Substitutions in a minibinder against a bacterial TlpA family protein disulfide reductase

Target, a TlpA family protein disulfide reductase (possibly a single domain of it): MTSLFKRISFLCLFLSSIGFSLQHFQLPWMNAQGEGVISYNSQEYQDAVWVIETYFLGCPYCNDNAPKVNSLQNYFKNDERVQILDVGIDKKDSDYAEWIRRHNPNHPVLKDSARLLAKQLGTSVYPSTYVLDKNLNVVFKSSGDWSSKVETQIKDAVEKALER

Starting binder, 72 residues: MARFRDLSDEVKQALVDVLREQQGVSLAPDGDDDADDFLRDNFEPVAPELARRLREAGGEEFTEDVVARLLA

Structure prediction before any mutation:
Amino acid sequence: MTSLFKRISFLCLFLSSIGFSLQHFQLPWMNAQGEGVISYNSQEYQDAVWVIETYFLGCPYCNDNAPKVNSLQNYFKNDERVQILDVGIDKKDSDYAEWIRRHNPNHPVLKDSARLLAKQLGTSVYPSTYVLDKNLNVVFKSSGDWSSKVETQIKDAVEKALER
Amino acid sequence: MARFRDLSDEVKQALVDVLREQQGVSLAPDGDDDADDFLRDNFEPVAPELARRLREAGGEEFTEDVVARLLA
């Protein structure tokens, strides 16, 4: 009796195992003056697929990668479900203004100075790139500057997540 | 096992250089806890190159085995 109930409970745990997903996030949406007048709230995007680039201003490969993130936004410009975000961990507002001046991102730049989102993602090195599905599950991760192979993998992960 | 913050300045700087040059990544400016988190899963490709650099700088005690124990 006990071993059978344990096996059934174990199978139910496997069948009901919840993939680890992030909590919805809300962060200041930074402008060219380094002000976060409005916030980005992930709950406002019910069918989104997110591409999150974590960065800080002094990160050499983050700066090298920034134009590639702009190109990715252009690639997906006709699909509003695709939400590409720069998530910065810099503490000074002026560092966000400098990032925007330097790279002219065509996508939101979010202030994560307390590392609320970075800690949920488990970011330990920069840059790190994440693709999240609409349920906030991480379906792709890479670290470092994007090679052509990584760019293709990001696009494929986004397109797969869009099809559910 | 050694925490990143407890490593000597010379070992810390060499590790930061290896992460940047070998792995193409950077730690945050105040990222001591991040270093420990990254190394927990990634010390194996880092340790041989770190040992090589430390020995070339005159630290002959830094064999790959010694460095692997420091990082693991």

The site on the target is mostly loop, comprising Phe56, Cys59, Ile89, Arg115, the stretch from Thr123 to Pro127, Gly144 and Asp145, together with helical Pro60 and Tyr61 and the strand residue Ser143. The starting binder meets it with the loop between its first two helices and with helix 2. All structures and binding effects here are model predictions, and none is an experimental finding.

The first mutant is Gly24Leu. Binder Gly24 lies in the loop, just brushing target Tyr61, Tyr126, Pro127, Gly144 and Asp145. After Gly24Leu, the predicted affinity is much lower. The model finds no reliable placement for the binder. With so many target residues nearby there may be no room for a side chain, or the loop may need a backbone shape that only glycine adopts easily.

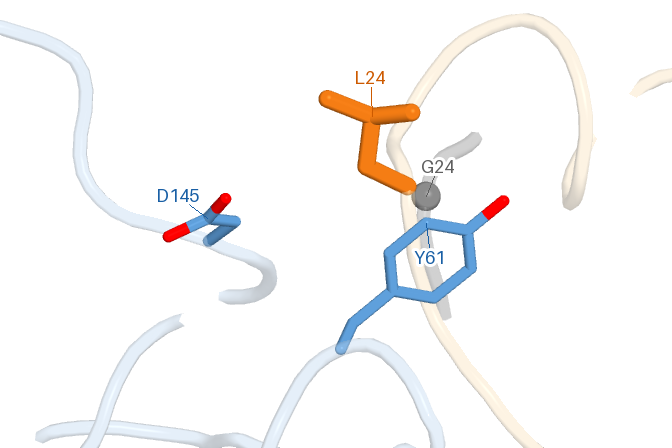
Gly24Leu beside target Tyr61 and Asp145, with the old residue in gray, the new in orange and target residues in blue. Here and below, any dashes link polar atoms that lie close in one sampled model; only those that persist from model to model count as bonds in the text.

Asp34Glu lengthens an acidic side chain in helix 2, where the aspartate forms a salt bridge with target Arg115 and rests against Ser124. The substitution makes predicted binding stronger, and this mutant becomes the running best. Glu34 pairs with target Lys119 and lies against Thr123 as well as Ser124. Target Arg115 gains a salt bridge with binder Asp32 and a hydrogen bond from the Gly31 backbone, while binder Arg20 settles against target Pro60. The extra methylene probably lets the carboxylate reach further across this basic patch.

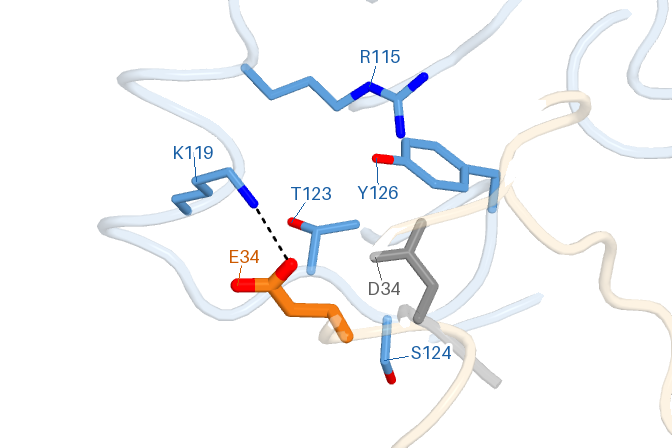
Asp34Glu with target Arg115, Lys119, Thr123, Ser124 and Tyr126.

Ser26Leu alters a loop residue that sits against target Phe56 and Cys59 and makes a backbone-to-backbone hydrogen bond with Tyr126. In this mutant, predicted recognition of the target is far poorer. No dependable complex emerges. A backbone hydrogen bond requires the chains to come close, and leucine is probably too bulky to allow that.

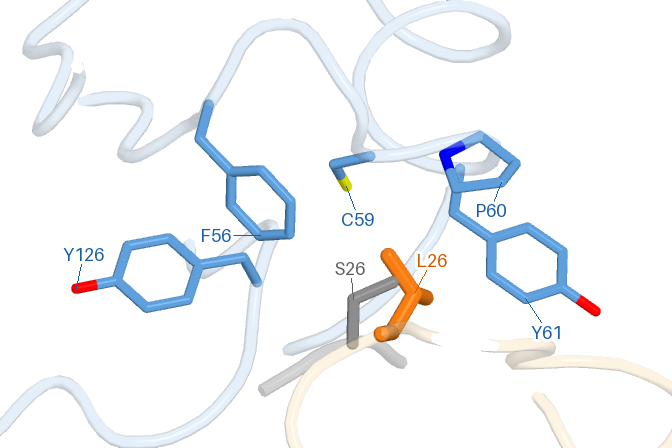
Ser26Leu with target Phe56, Cys59, Pro60, Tyr61 and Tyr126.

Ala28Pro falls further along the loop, where the alanine only grazes target Phe56, Ile89, Arg115 and Tyr126. The result is a gain in predicted affinity, and Pro28 joins Glu34 in the running best. The proline ring nestles against target Phe56, Arg115 and Tyr126. Arg115 now hydrogen-bonds to the backbone of binder Pro29 and pairs with Glu34, giving up its links to Asp30 and Gly31, and binder Arg20 no longer presses on target Pro60. Proline suits aromatic neighbors and restricts the backbone, so it plausibly both fills a hollow and steadies the loop.

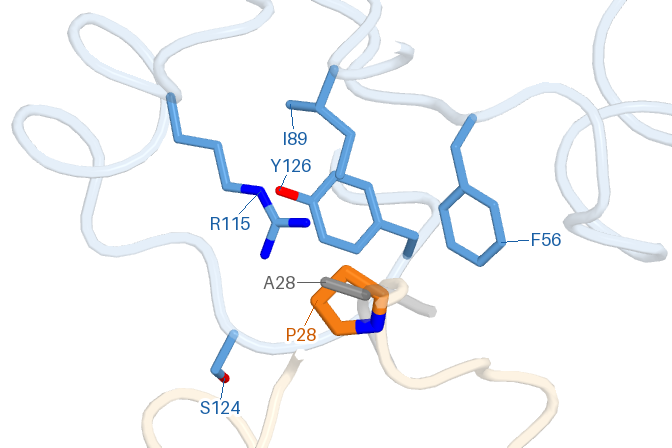
Ala28Pro with target Phe56, Ile89, Arg115, Ser124 and Tyr126.

Phe38Leu replaces the helix 2 ring that lies on target Val125. With this substitution, the complex is expected to form much less readily. Leu38 makes only glancing contact with target Ser124 and Val125. Being hydrophobic is apparently not enough here, and the reach and broad face of the ring seem to matter.

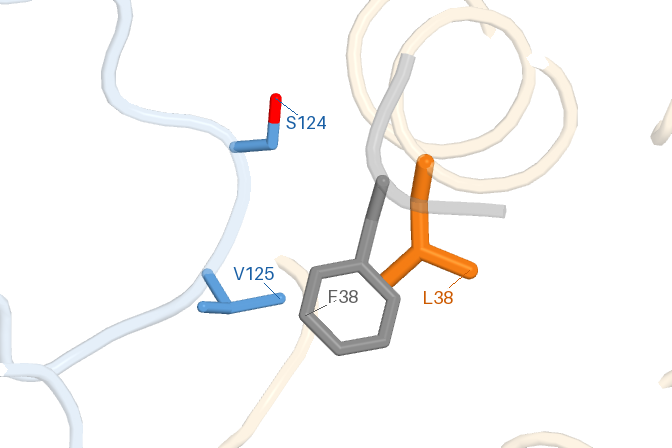
Phe38Leu with target Ser124 and Val125.

Pro28Leu exchanges the proline seated against target Phe56, Arg115 and Tyr126 for a larger, flexible side chain. The binder bearing it is predicted to engage the target far less tightly than the running best does. Its position on the target becomes uncertain. Since alanine also gives a defined complex, leucine probably overfills the space, besides giving up proline's rigidity.

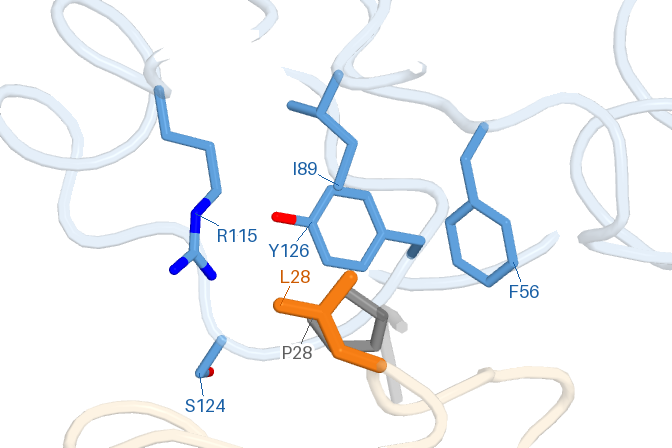
Pro28Leu with target Phe56, Ile89, Arg115, Ser124 and Tyr126.

Glu34Leu removes the charge from a residue that pairs with target Arg115 and touches Ser124. After this substitution, the computed affinity is much lower. Leu34 still lies against Ser124 but cannot form the salt bridge. Both aspartate and glutamate find a basic partner from this position, which suggests that the negative charge is what counts.

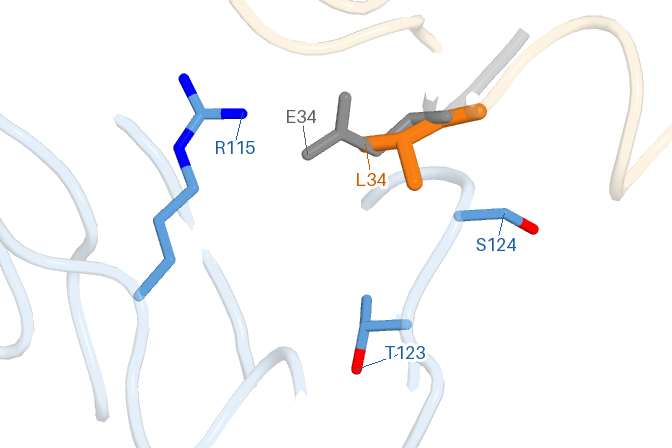
Glu34Leu with target Arg115, Thr123 and Ser124.

Gln22Glu adds a charge in helix 1, at a residue with no stable contact with the target. It makes predicted binding essentially no different, and the running best is unchanged. Glu22 finds no lasting partner either, as fits a conservative change outside the interface.

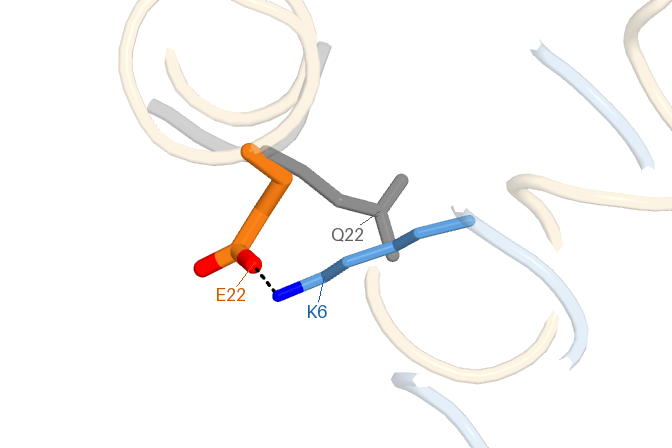
Gln22Glu with target Lys6, the old binder laid onto the new pose.

The next mutant combines Gln23Leu in helix 1, Asp37Ala in helix 2 and Val66Glu in helix 3. Of the original residues, only Asp37 reaches the target, lightly touching Ser124. In this mutant, modelled recognition of the target is poorer, and the substitutions are not kept. None of the new residues holds a contact. Target Arg115 leaves binder Pro29 and Glu34 for Asp30, Asp32 and the Gly31 backbone. That rearrangement may contribute, but the loss cannot be assigned to any one substitution.

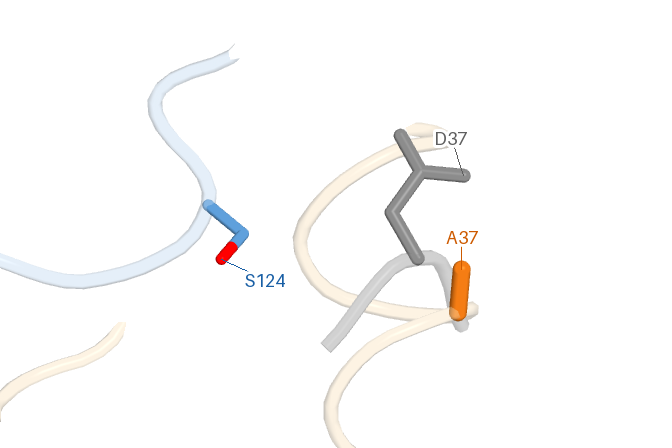
Asp37Ala with target Ser124.

Gly24Val puts a short, branched side chain on the loop glycine that skirts target Tyr61, Tyr126, Pro127, Gly144 and Asp145. The outcome is a large loss of predicted affinity. The model cannot settle on a bound arrangement. Valine is smaller than leucine, so the limit on size or backbone shape appears strict.

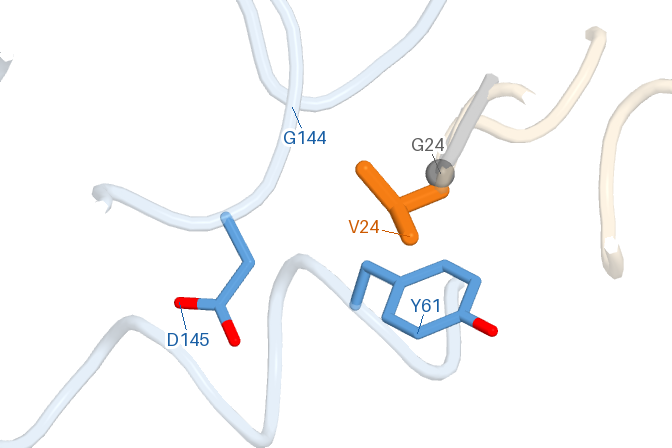
Gly24Val with target Tyr61, Gly144 and Asp145.

Phe38Lys swaps the ring covering target Val125 for a long, positively charged chain. If the binder takes this substitution, its complex is predicted to form far less readily. Lys38 lies against target Ser124 instead. Binder Asn42 picks up a hydrogen bond to Ser124 and contact with Val125, but the salt bridge from binder Glu34 to target Arg115 disappears. As with leucine, the likely cost is the loss of the ring on Val125, which Asn42 does not appear to make up for.

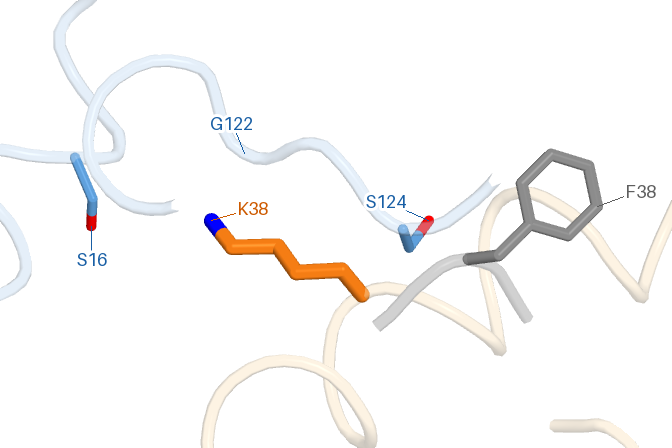
Phe38Lys with target Ser16, Gly122 and Ser124, the old binder laid onto the new pose.

Gly31Glu places an acid on a loop glycine that is in faint contact with target Arg115. The binder bearing it is expected to engage the target much less tightly than the running best does. Glu31 forms no lasting contact. Arg115 regains its salt bridge with binder Asp30 and loses the hydrogen bond to the Pro29 backbone. Glycine may permit a turn that aims that backbone at the arginine, and a nearby acid is apparently no substitute.

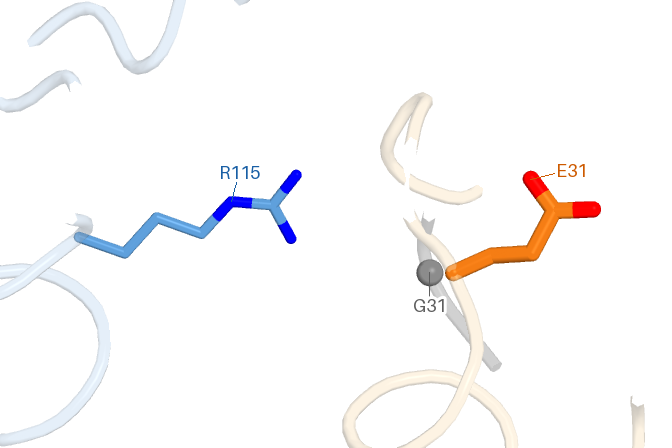
Gly31Glu with target Arg115.

Gly24Ile is another substitution of the glycine next to target Tyr61, Tyr126, Pro127, Gly144 and Asp145. After it, the modelled affinity is far lower. No trustworthy bound structure results. Isoleucine has the bulk of leucine and the branching of valine, and presumably meets the same obstacle.

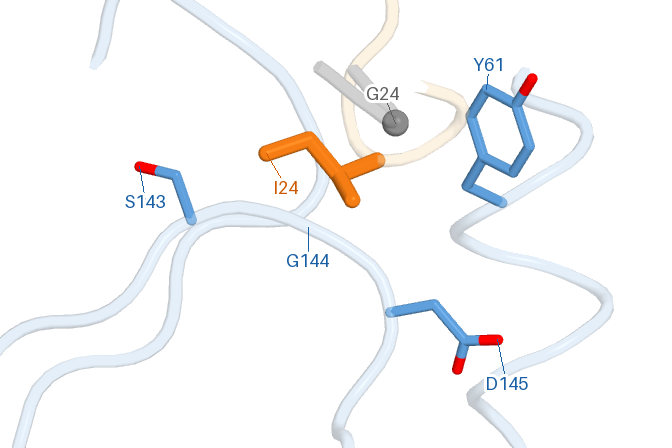
Gly24Ile with target Tyr61, Ser143, Gly144 and Asp145.

Val25Trp, Glu34Tyr and Phe38Ser come together in one mutant. Loop residue Val25 rests on target Val125 and Ser143, Glu34 pairs with Arg115 and touches Ser124, and Phe38 covers Val125. Together the substitutions make predicted binding much weaker. The binder has no well-defined position on the target. Losing the acid at 34 or the ring at 38 is costly in the single mutants, so this result says little about tryptophan at 25.

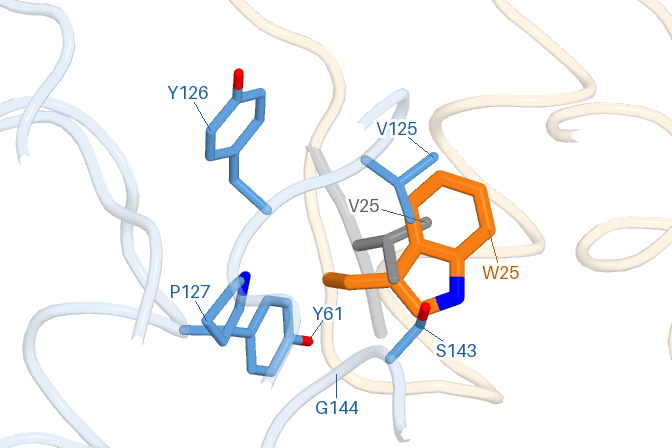
Val25Trp with target Tyr61, Val125, Tyr126, Pro127, Ser143 and Gly144.

Another mutant carries Arg20Val, Gly24Met and Pro29Glu. Arg20 in helix 1 grazes target Tyr61, Gly24 borders Tyr61 and the loops around Tyr126 and Gly144, and Pro29 lies on Phe56 while its backbone bonds to Arg115. Here, computed recognition of the target is far poorer. The model offers no convincing complex. A side chain at 24 could be enough to explain this, given the other substitutions there, but the three effects are not separated.

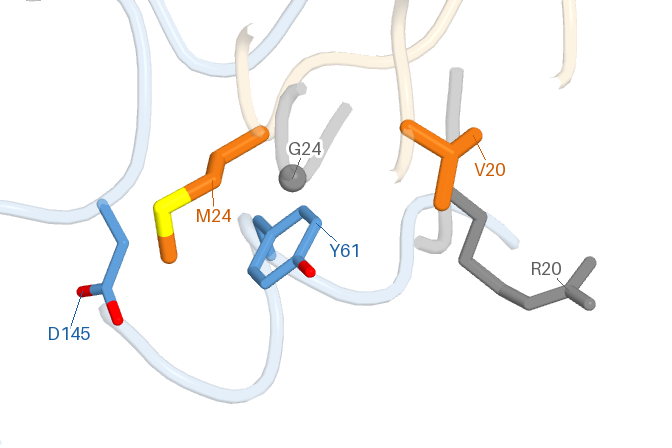
Gly24Met and Arg20Val with target Tyr61 and Asp145.

Gln23Leu, Pro45Glu and Ala68Leu change one residue in each of helices 1, 2 and 3, none in sustained contact with the target. This mutant shows a gain in predicted affinity and becomes the running best, with all three carried forward. The new residues also stay clear of the target, so contacts do not explain the gain. Replacing a helical proline or adding leucines might steady the binder's own fold. No single substitution can be credited, and Gln23Leu also appears in the poorer mutant with Asp37Ala and Val66Glu.

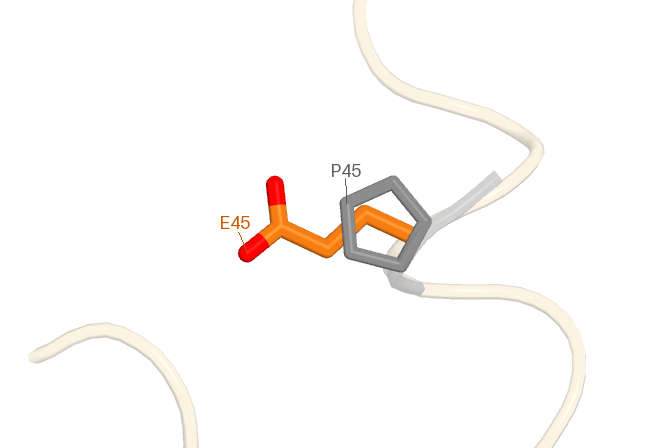
Pro45Glu, with no target residue close enough to be drawn.

Val25Thr, Ser26Ala and Leu27Lys alter consecutive loop residues. Val25 sits against target Val125, Tyr126 and Ser143, Ser26 touches Phe56 and bonds to the Tyr126 backbone, and Leu27 skims Phe56, Ser124 and Val125. With these substitutions, the complex is predicted to form much less readily. No reliable binding mode remains. Added polarity at 25 and 27 may suit this largely nonpolar surface poorly, and the serine hydroxyl may help shape the loop, but the causes cannot be told apart.

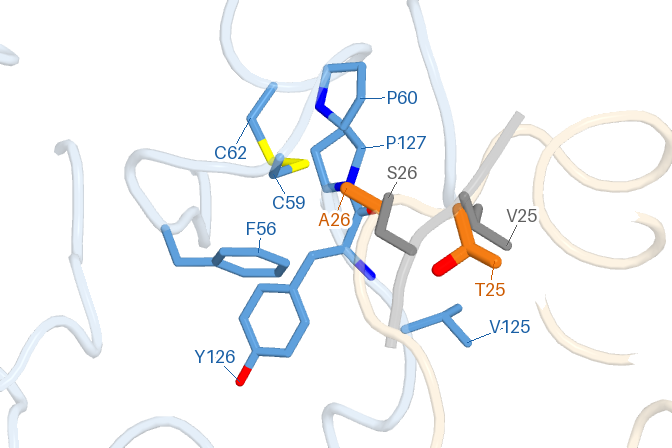
Ser26Ala and Val25Thr with target Phe56, Cys59, Pro60, Cys62, Val125, Tyr126 and Pro127, the mutant laid onto the earlier design's pose.

The best design overall carries Gln23Leu, Ala28Pro, Asp34Glu, Pro45Glu and Ala68Leu. It is predicted to bind far better than the starting binder, and its interface is modelled with confidence.

Final binder: MARFRDLSDEVKQALVDVLREQLGVSLPPDGDDEADDFLRDNFEEVAPELARRLREAGGEEFTEDVVLRLLA

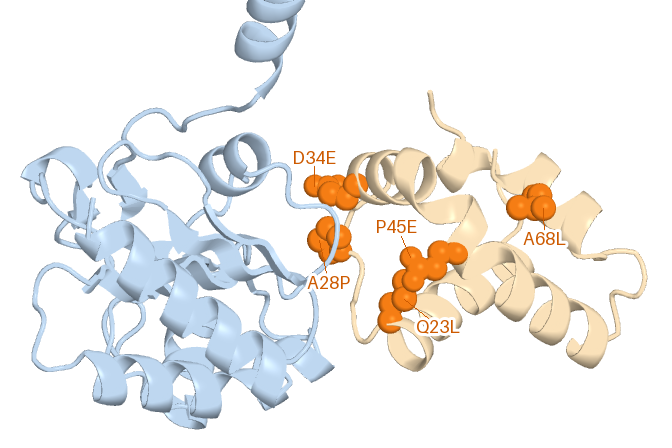
The whole final complex, with the target in pale blue, the binder in pale orange and the side chains that differ from the start as orange spheres.

For this target, the predictions favor a compact, closely fitted loop backed by two side chains from helix 2. In the loop, binder Val25 lies on target Val125, Tyr126 and Ser143, and the small Ser26 bonds to the Tyr126 backbone. Proline is preferred at 28, against target Phe56, Arg115 and Tyr126, while Pro29 touches Phe56 and offers its backbone to Arg115. Val25 and Pro29 are changed only in combinations, so their individual requirements are less certain. On helix 2, the predictions favor an acid at 34 for the target's basic patch, glutamate over aspartate, and phenylalanine at 38 to cover target Val125.

They favor keeping glycine at 24 and 31, and avoiding bulk at 26 and 28, loss of the charge at 34, and leucine or lysine at 38. Helix positions away from the target leave more room for change and can improve predicted binding, though not in every combination.